Researcher: The target is a DNA/RNA non-specific endonuclease family protein from Bacillota, possibly just one domain of it.

Target sequence: MKSYVEYIDSNGYKYATDSSGRIANAQGDLQLGEGIRNPYAQRTVGGADRLPTDDGGHLIGKQFNGSGQIDNLVPQNSGINRSGGEWYKMEQNWANALNEGSKVKVDITPNYSGNVARTHSFNVDYWIDGEKFIQIIMNP

Starting minibinder: MTEDEFAARSIKSVREEVYRITGSEEEAKAAQDELDAISAQSATAEEMLRRINDSANRILRELRRRQ

Folding the sequences together gives this model.
Amino acid sequence: MKSYVEYIDSNGYKYATDSSGRIANAQGDLQLGEGIRNPYAQRTVGGADRLPTDDGGHLIGKQFNGSGQIDNLVPQNSGINRSGGEWYKMEQNWANALNEGSKVKVDITPNYSGNVARTHSFNVDYWIDGEKFIQIIMNP
Amino acid sequence: MTEDEFAARSIKSVREEVYRITGSEEEAKAAQDELDAISAQSATAEEMLRRINDSANRILRELRRRQ
């Protein structure tokens, strides 16, 4: 992606890139929805730095109508991303809150070590009805 | 970036929230100092990030109970 781009999609989600054109941030007030997958983007994200055990993980999940394009996809360990994983449990917390009528805001920052395209970890700030939580998730 | 810099992002976020809730630079600094001490005491980056995560949310939860 182009470096230092910011834009807001039709759902109000903001996406940004860093100096290397890597995803720097995804944020917004979550809504429930059925986003559209891009299977090619999901299996190719991360390029040469992708691991065999990675999913093409959404930063803002598909269940929140997050973009299925490369602006919202990162190489993400399948163990954290799938049922029972730390990322999955965090997303279930958000989905449960939305289903109960709470407002959920998220601010997701992928972290990179050096010049690799694979994410090292994620700094996640989120708010449920204005109450702030943080979560730092490693991407093994 | 380094694991210390990743930690610092969350520590800054917590310090700012403590200040927003309390209006107190003294309390905000105390929260930051507590989290910085975890960075100095942890044997691995994974341990550091996990302990910062747990302590940050404990700090924020305790502040909300006082409100």

Where does the binder sit?

Modeller: Its first and third helices lie against a site made mostly of strands, including the target's N111, H120 to D125, and E131 to M138. All structures and outcomes here are computed, and no affinity is measured. Each candidate is compared with the template, the best design so far.

Researcher: The binder's F6, in helix 1, rests against the target's N111, Y112 and H120. Is F6Y predicted to bind tighter or looser?

Modeller: Tighter, so it becomes the template. Y6 packs against N111, H120 and S121, and hydrogen-bonds to the backbone of Y112. A ring with a hydroxyl probably suits this polar patch.

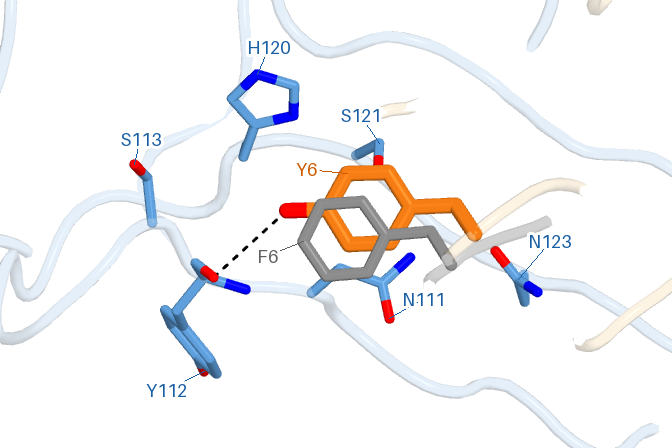
F6Y beside the target's N111, Y112 and H120, with the old side chain gray, the new one orange and target residues blue. These views use one predicted model apiece and draw its polar contacts as dashes; a bond that most other predictions lack is treated as absent in the text.

Researcher: The binder's S10 hydrogen-bonds to N123 and touches I136, while N53, in helix 3, touches Q135 and I136 and bonds to the latter's backbone. With S10F/N53S, do we lose predicted affinity?

Modeller: Yes, heavily. No reliable binding arrangement emerges, so there are no contacts to explain it.

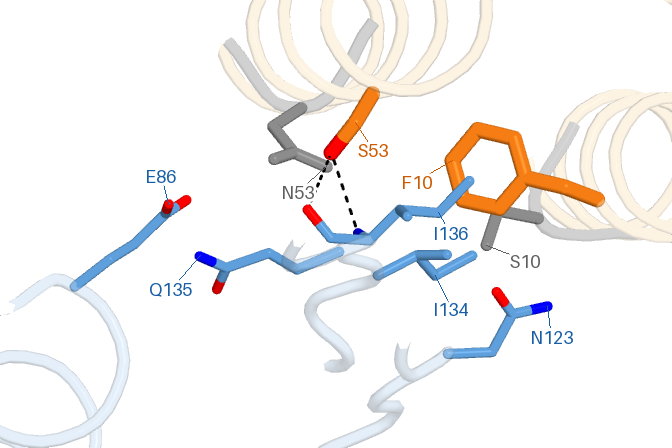
S10F/N53S with the target's N123, Q135 and I136.

Researcher: Our E3 hydrogen-bonds to H120 and lies against it and M138, and our R9 hydrogen-bonds to N111. How does E3Q/R9T affect modelled binding?

Modeller: Negatively. Q3 only rests on H120, and T9 touches N123 instead of N111. Both hydrogen bonds go, though either replacement could be responsible.

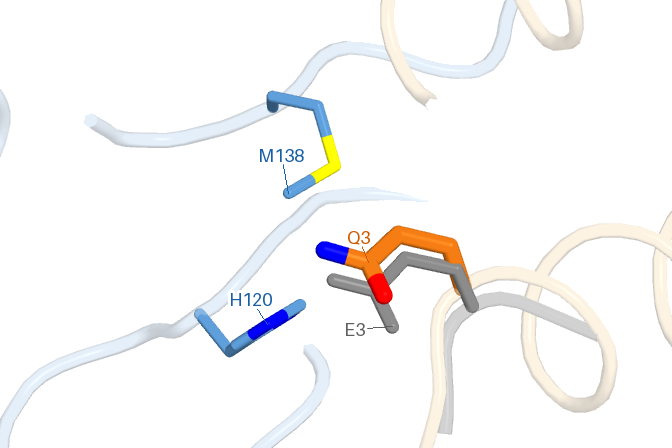
E3Q with the target's H120 and M138.

Researcher: Y6F/V14N removes the hydroxyl that bonds to Y112 and changes the binder's V14, which sits on I134. Is it predicted tighter or looser?

Modeller: Much looser. F6 loses the Y112 bond and the S121 contact, undoing the earlier gain. N14 still meets I134, but a polar amide against that hydrocarbon may add to the cost.

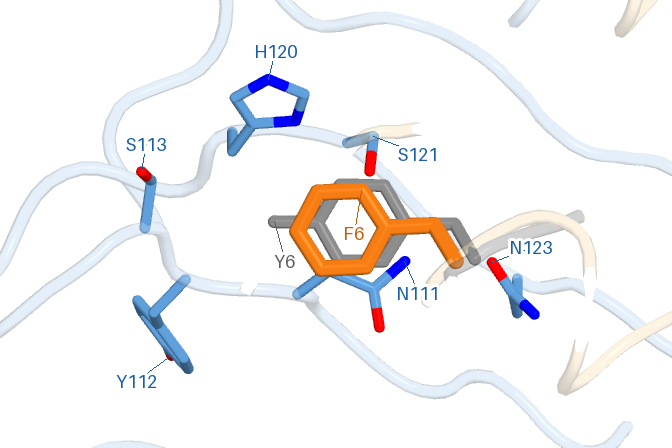
Y6F with the target's Y112, H120 and S121.

Researcher: S10T/I52L alters our serine beside N123 and I136, and a helix 3 isoleucine that just grazes I134 and I136. Is affinity expected to fall?

Modeller: Yes, sharply. T10 keeps the serine's contacts, L52 has no lasting ones, and the binder's A56 leaves I134 as L60 reaches it. The packing may be disturbed, but these shifts hardly explain so large a loss.

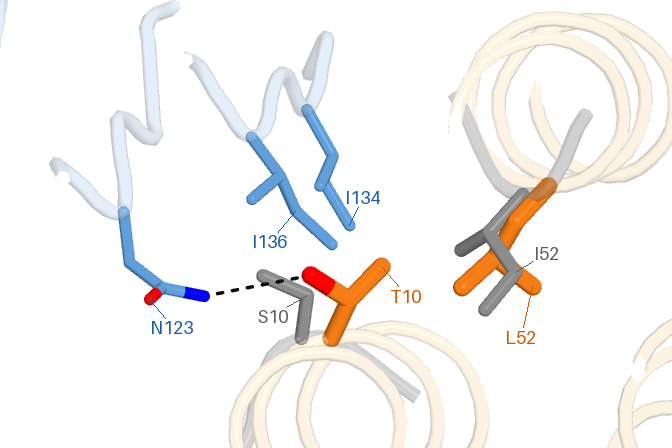
S10T/I52L with the target's N123, I134 and I136.

Researcher: The binder's L60, in helix 3, leans on K132. What does L60M do to predicted binding?

Modeller: It weakens it. M60 reaches both K132 and I134, but our A56, Y6 and E3 lose packing against I134, S121 and M138, respectively. The longer side chain may nudge the binder out of position.

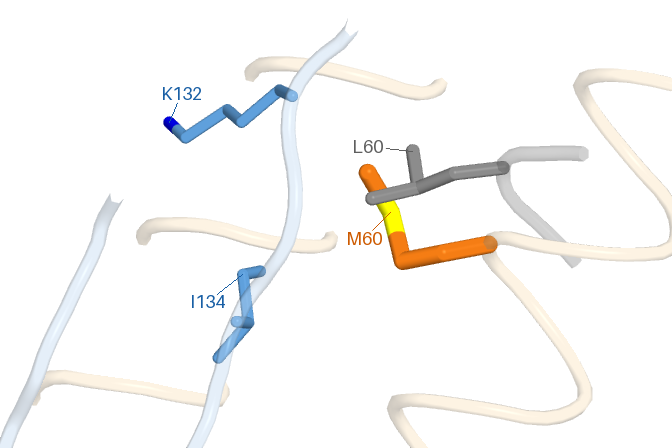
L60M with the target's K132 and I134.

Researcher: Y6R/A40Q replaces our ring beside N111, H120 and S121, plus a helix 2 alanine with no stable target contact. Tighter or looser in the prediction?

Modeller: Far looser. R6 hydrogen-bonds to H120 and S121 but gives up N111 and Y112, and our E3 loses its hold on H120. Q40 stays clear of the target, so arginine is the likelier cause, though it isn't isolated.

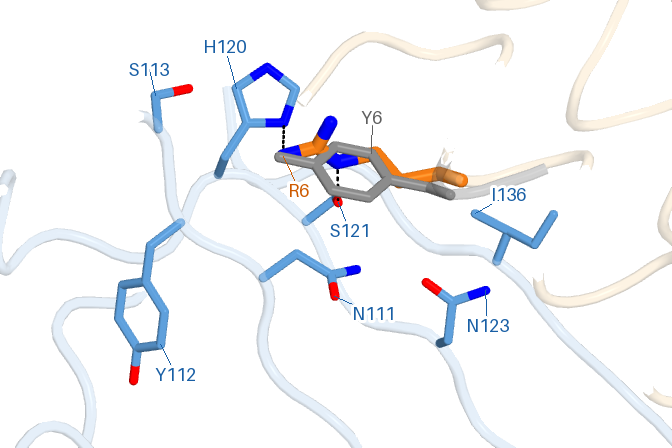
Y6R with the target's N111, H120 and S121.

Researcher: Take N53S alone, where our asparagine lies against Q135 and I136. Do we lose computed affinity?

Modeller: Yes, a great deal. S53 keeps the bond to the I136 backbone but loses the packing against both residues. Serine seems too short to fill that space, which could also account for the S10F/N53S result.

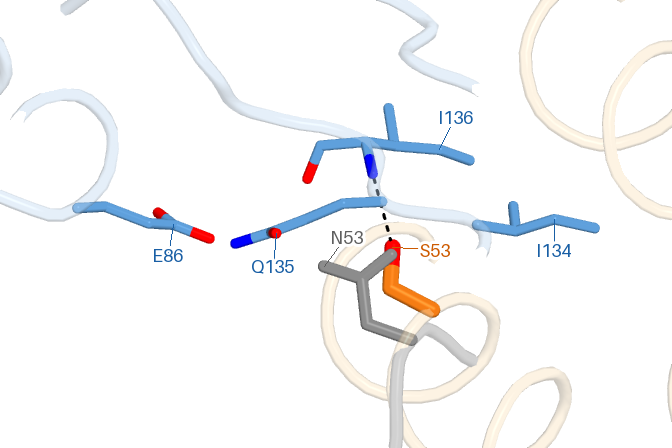
N53S with the target's Q135 and I136.

Researcher: How is predicted binding affected by Y6H, given our tyrosine's packing around H120 and its bond to Y112?

Modeller: It isn't, really, and the template keeps Y6. H6 still packs against N111, H120 and S121, and hydrogen-bonds to S121 instead of Y112. Another ring with a polar group apparently serves about as well.

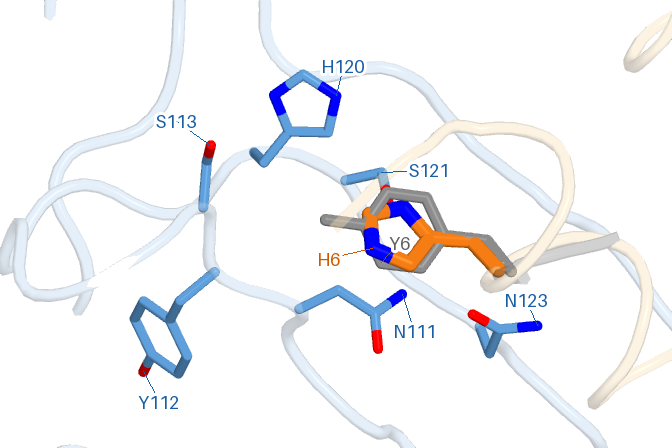
Y6H with the target's N111, H120 and S121.

Researcher: The binder's M1 makes a backbone-to-backbone bond with Y112, and S10 sits by N123 and I136. Is M1F/S10L modelled as tighter or looser?

Modeller: Much looser, with no dependable placement on the target. Leucine may crowd the serine's spot, but its effect can't be separated from that of M1F.

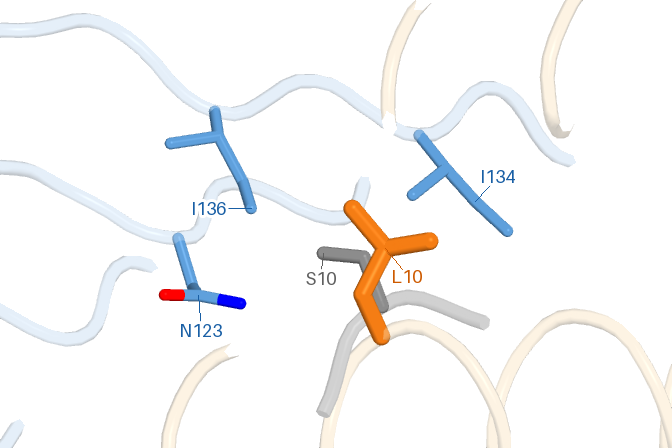
S10L with the target's N123, I134 and I136.

Researcher: Our R9 bonds to N111, and our A56, in helix 3, touches I134. Does R9F/A56I cost predicted affinity?

Modeller: Yes, a lot. F9 lies against N123 instead, and I56 still meets I134, while our N57 loses F133 and Y6 loses S121. Added bulk at either position could be shifting the helices.

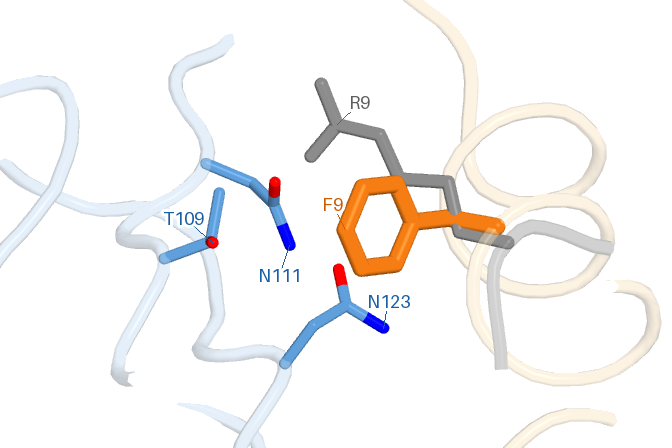
R9F with the target's T109, N111 and N123.

Researcher: Y6K/S10E puts charges where our residues bond to Y112 and N123. What happens to modelled binding?

Modeller: It suffers badly, and the complex has no trustworthy arrangement. Losing the ring and putting a longer, charged side chain beside I136 are both plausible causes.

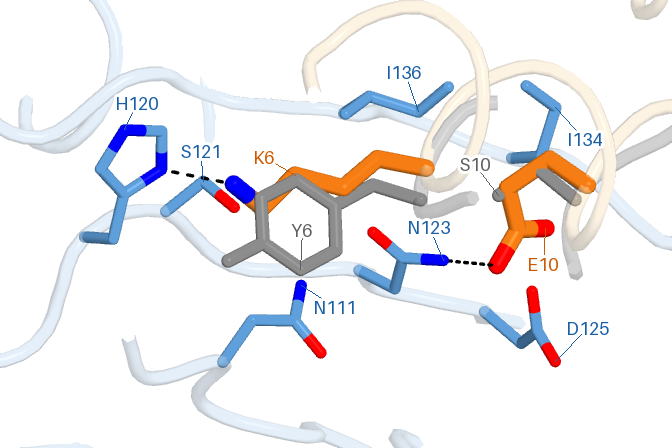
Y6K/S10E with the target's N111, H120, N123 and I136.

Researcher: In helix 3, E46 has no persistent target contact, and L49 rests on I136 and M138. Is E46R/L49Y expected to be tighter or looser?

Modeller: Tighter, and both replacements enter the template. Y49 covers the same nonpolar pair, while R46 only brushes M138. The broader ring may fit better, but the charge reversal could contribute, and some packing is lost elsewhere.

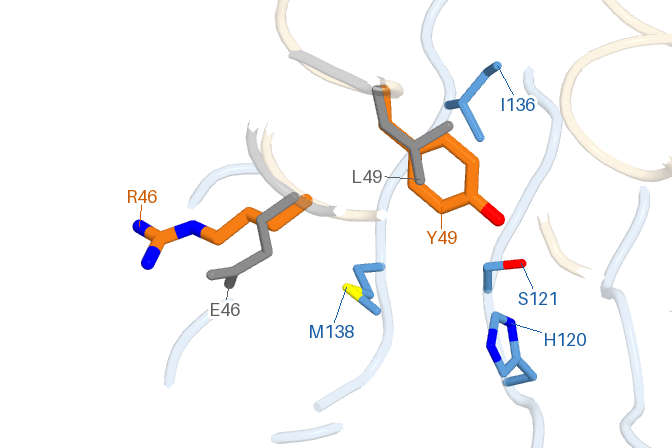
E46R/L49Y with the target's H120, I136 and M138.

Researcher: S10F/Q32E changes our serine that bonds to N123, and a helix 2 glutamine without steady target contact. Do we lose predicted affinity?

Modeller: Yes, severely. F10 spreads over I134, Q135 and I136, but its N123 bond is gone, as are our Y6 backbone's bond to N123 and S13's to D125. E32 stays off the target, so I suspect the bulky ring pries helix 1 from its polar partners.

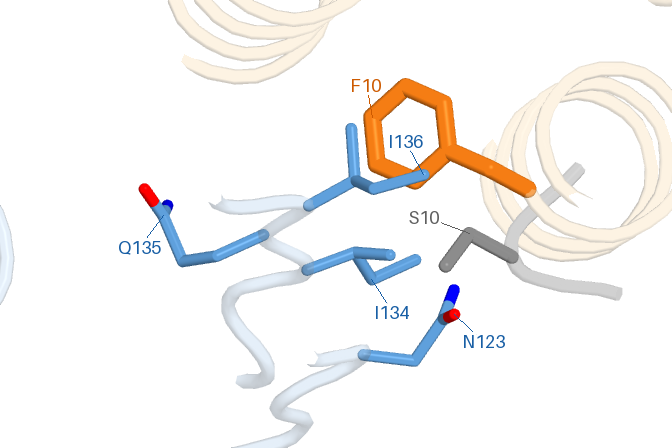
S10F with the target's N123, I134, Q135 and I136.

Researcher: The binder's E3 both touches and hydrogen-bonds to H120. How does E3D affect computed binding?

Modeller: Hardly at all, so E3 stays. D3 loses the packing but keeps the hydrogen bond, suggesting that the carboxylate matters more than the length.

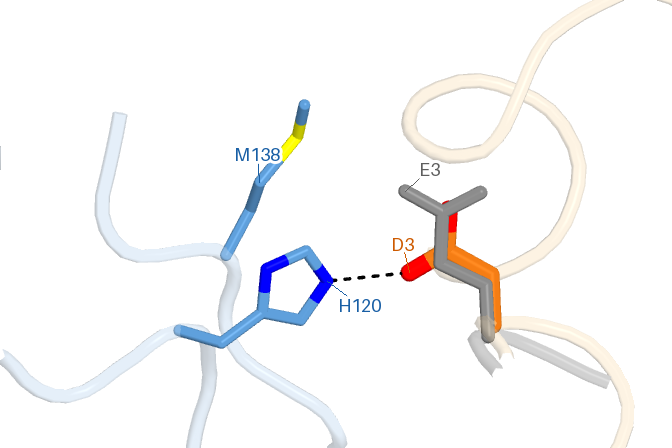
E3D with the target's H120 and M138.

Researcher: Our E17, in helix 1, lies along K132. Is E17R a tighter or looser binder in the model?

Modeller: Looser. R17 still touches K132 and adds a bond to the G130 backbone, but our S13 loses its backbone hydrogen bond with K132. A positive charge beside that lysine is probably unfavorable.

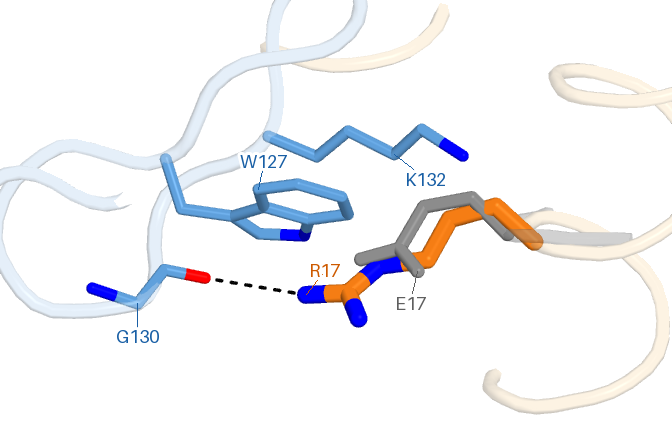
E17R with the target's G130 and K132.

Researcher: With A56N, at our alanine against I134, should we expect to lose affinity?

Modeller: Yes, predicted affinity falls. N56 hydrogen-bonds to the I134 backbone, while our N57 loses that same bond and its F133 contact. The new amide seems to displace its neighbor.

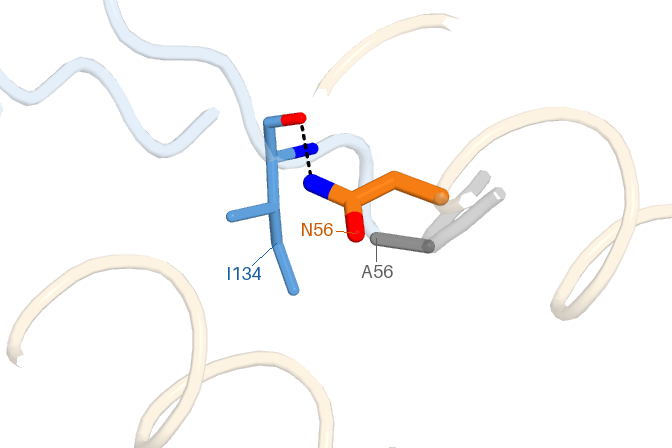
A56N with the target's I134.

Researcher: And how does R9Q, at our arginine bonded to N111, affect predicted binding?

Modeller: It stays about level, and the template keeps R9. Q9 only skims N111 and N123, so that hydrogen bond looks dispensable. This hints that E3Q and A56I were the costlier halves of their pairs, although threonine and phenylalanine at position 9 could do harm of their own.

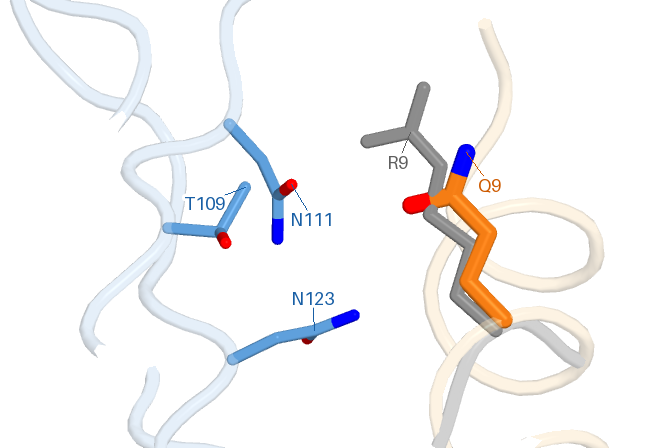
R9Q with the target's T109, N111 and N123.

Researcher: Which design is best overall?

Modeller: The one carrying F6Y/E46R/L49Y, which is predicted to bind far better than the start.

Final sequence: MTEDEYAARSIKSVREEVYRITGSEEEAKAAQDELDAISAQSATAREMYRRINDSANRILRELRRRQ

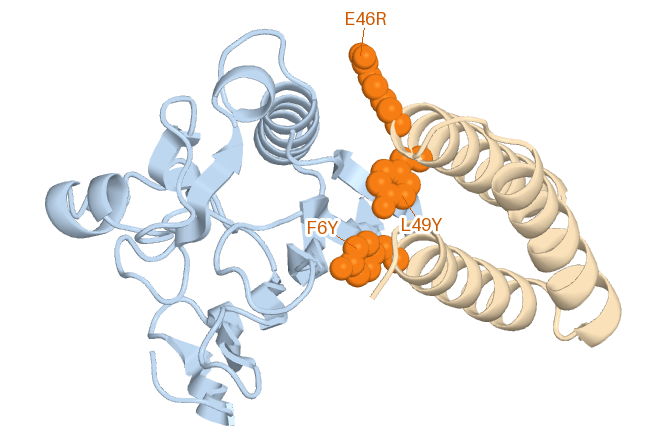
The whole final complex, with the target pale blue, the binder pale orange and side chains that differ from the start as orange spheres.

Researcher: So what does this target want from a binder?

Modeller: On helix 1, the predictions favor an acid at position 3 for the target's H120, and a polar ring, tyrosine or histidine, at 6. They favor keeping serine at 10 for N123, since every candidate changing it fares far worse, though always with a second replacement. The binder's S13 bonds to D125 and K132, V14 covers I134, and glutamate beats arginine at 17. Position 9 tolerates glutamine.

On helix 3, they favor tyrosine at 49 over the target's I136 and M138, together with arginine at 46, then asparagine at 53, a small alanine at 56 and leucine at 60. The binder's N57 and R64, never varied, bond to the backbone of that target strand, and R64 also forms a salt bridge with E131.

The changes to avoid, by these predictions, are shortening 53, enlarging 10 or 56, swapping the ring at 6 for a flexible positive side chain, and placing arginine beside the target's K132.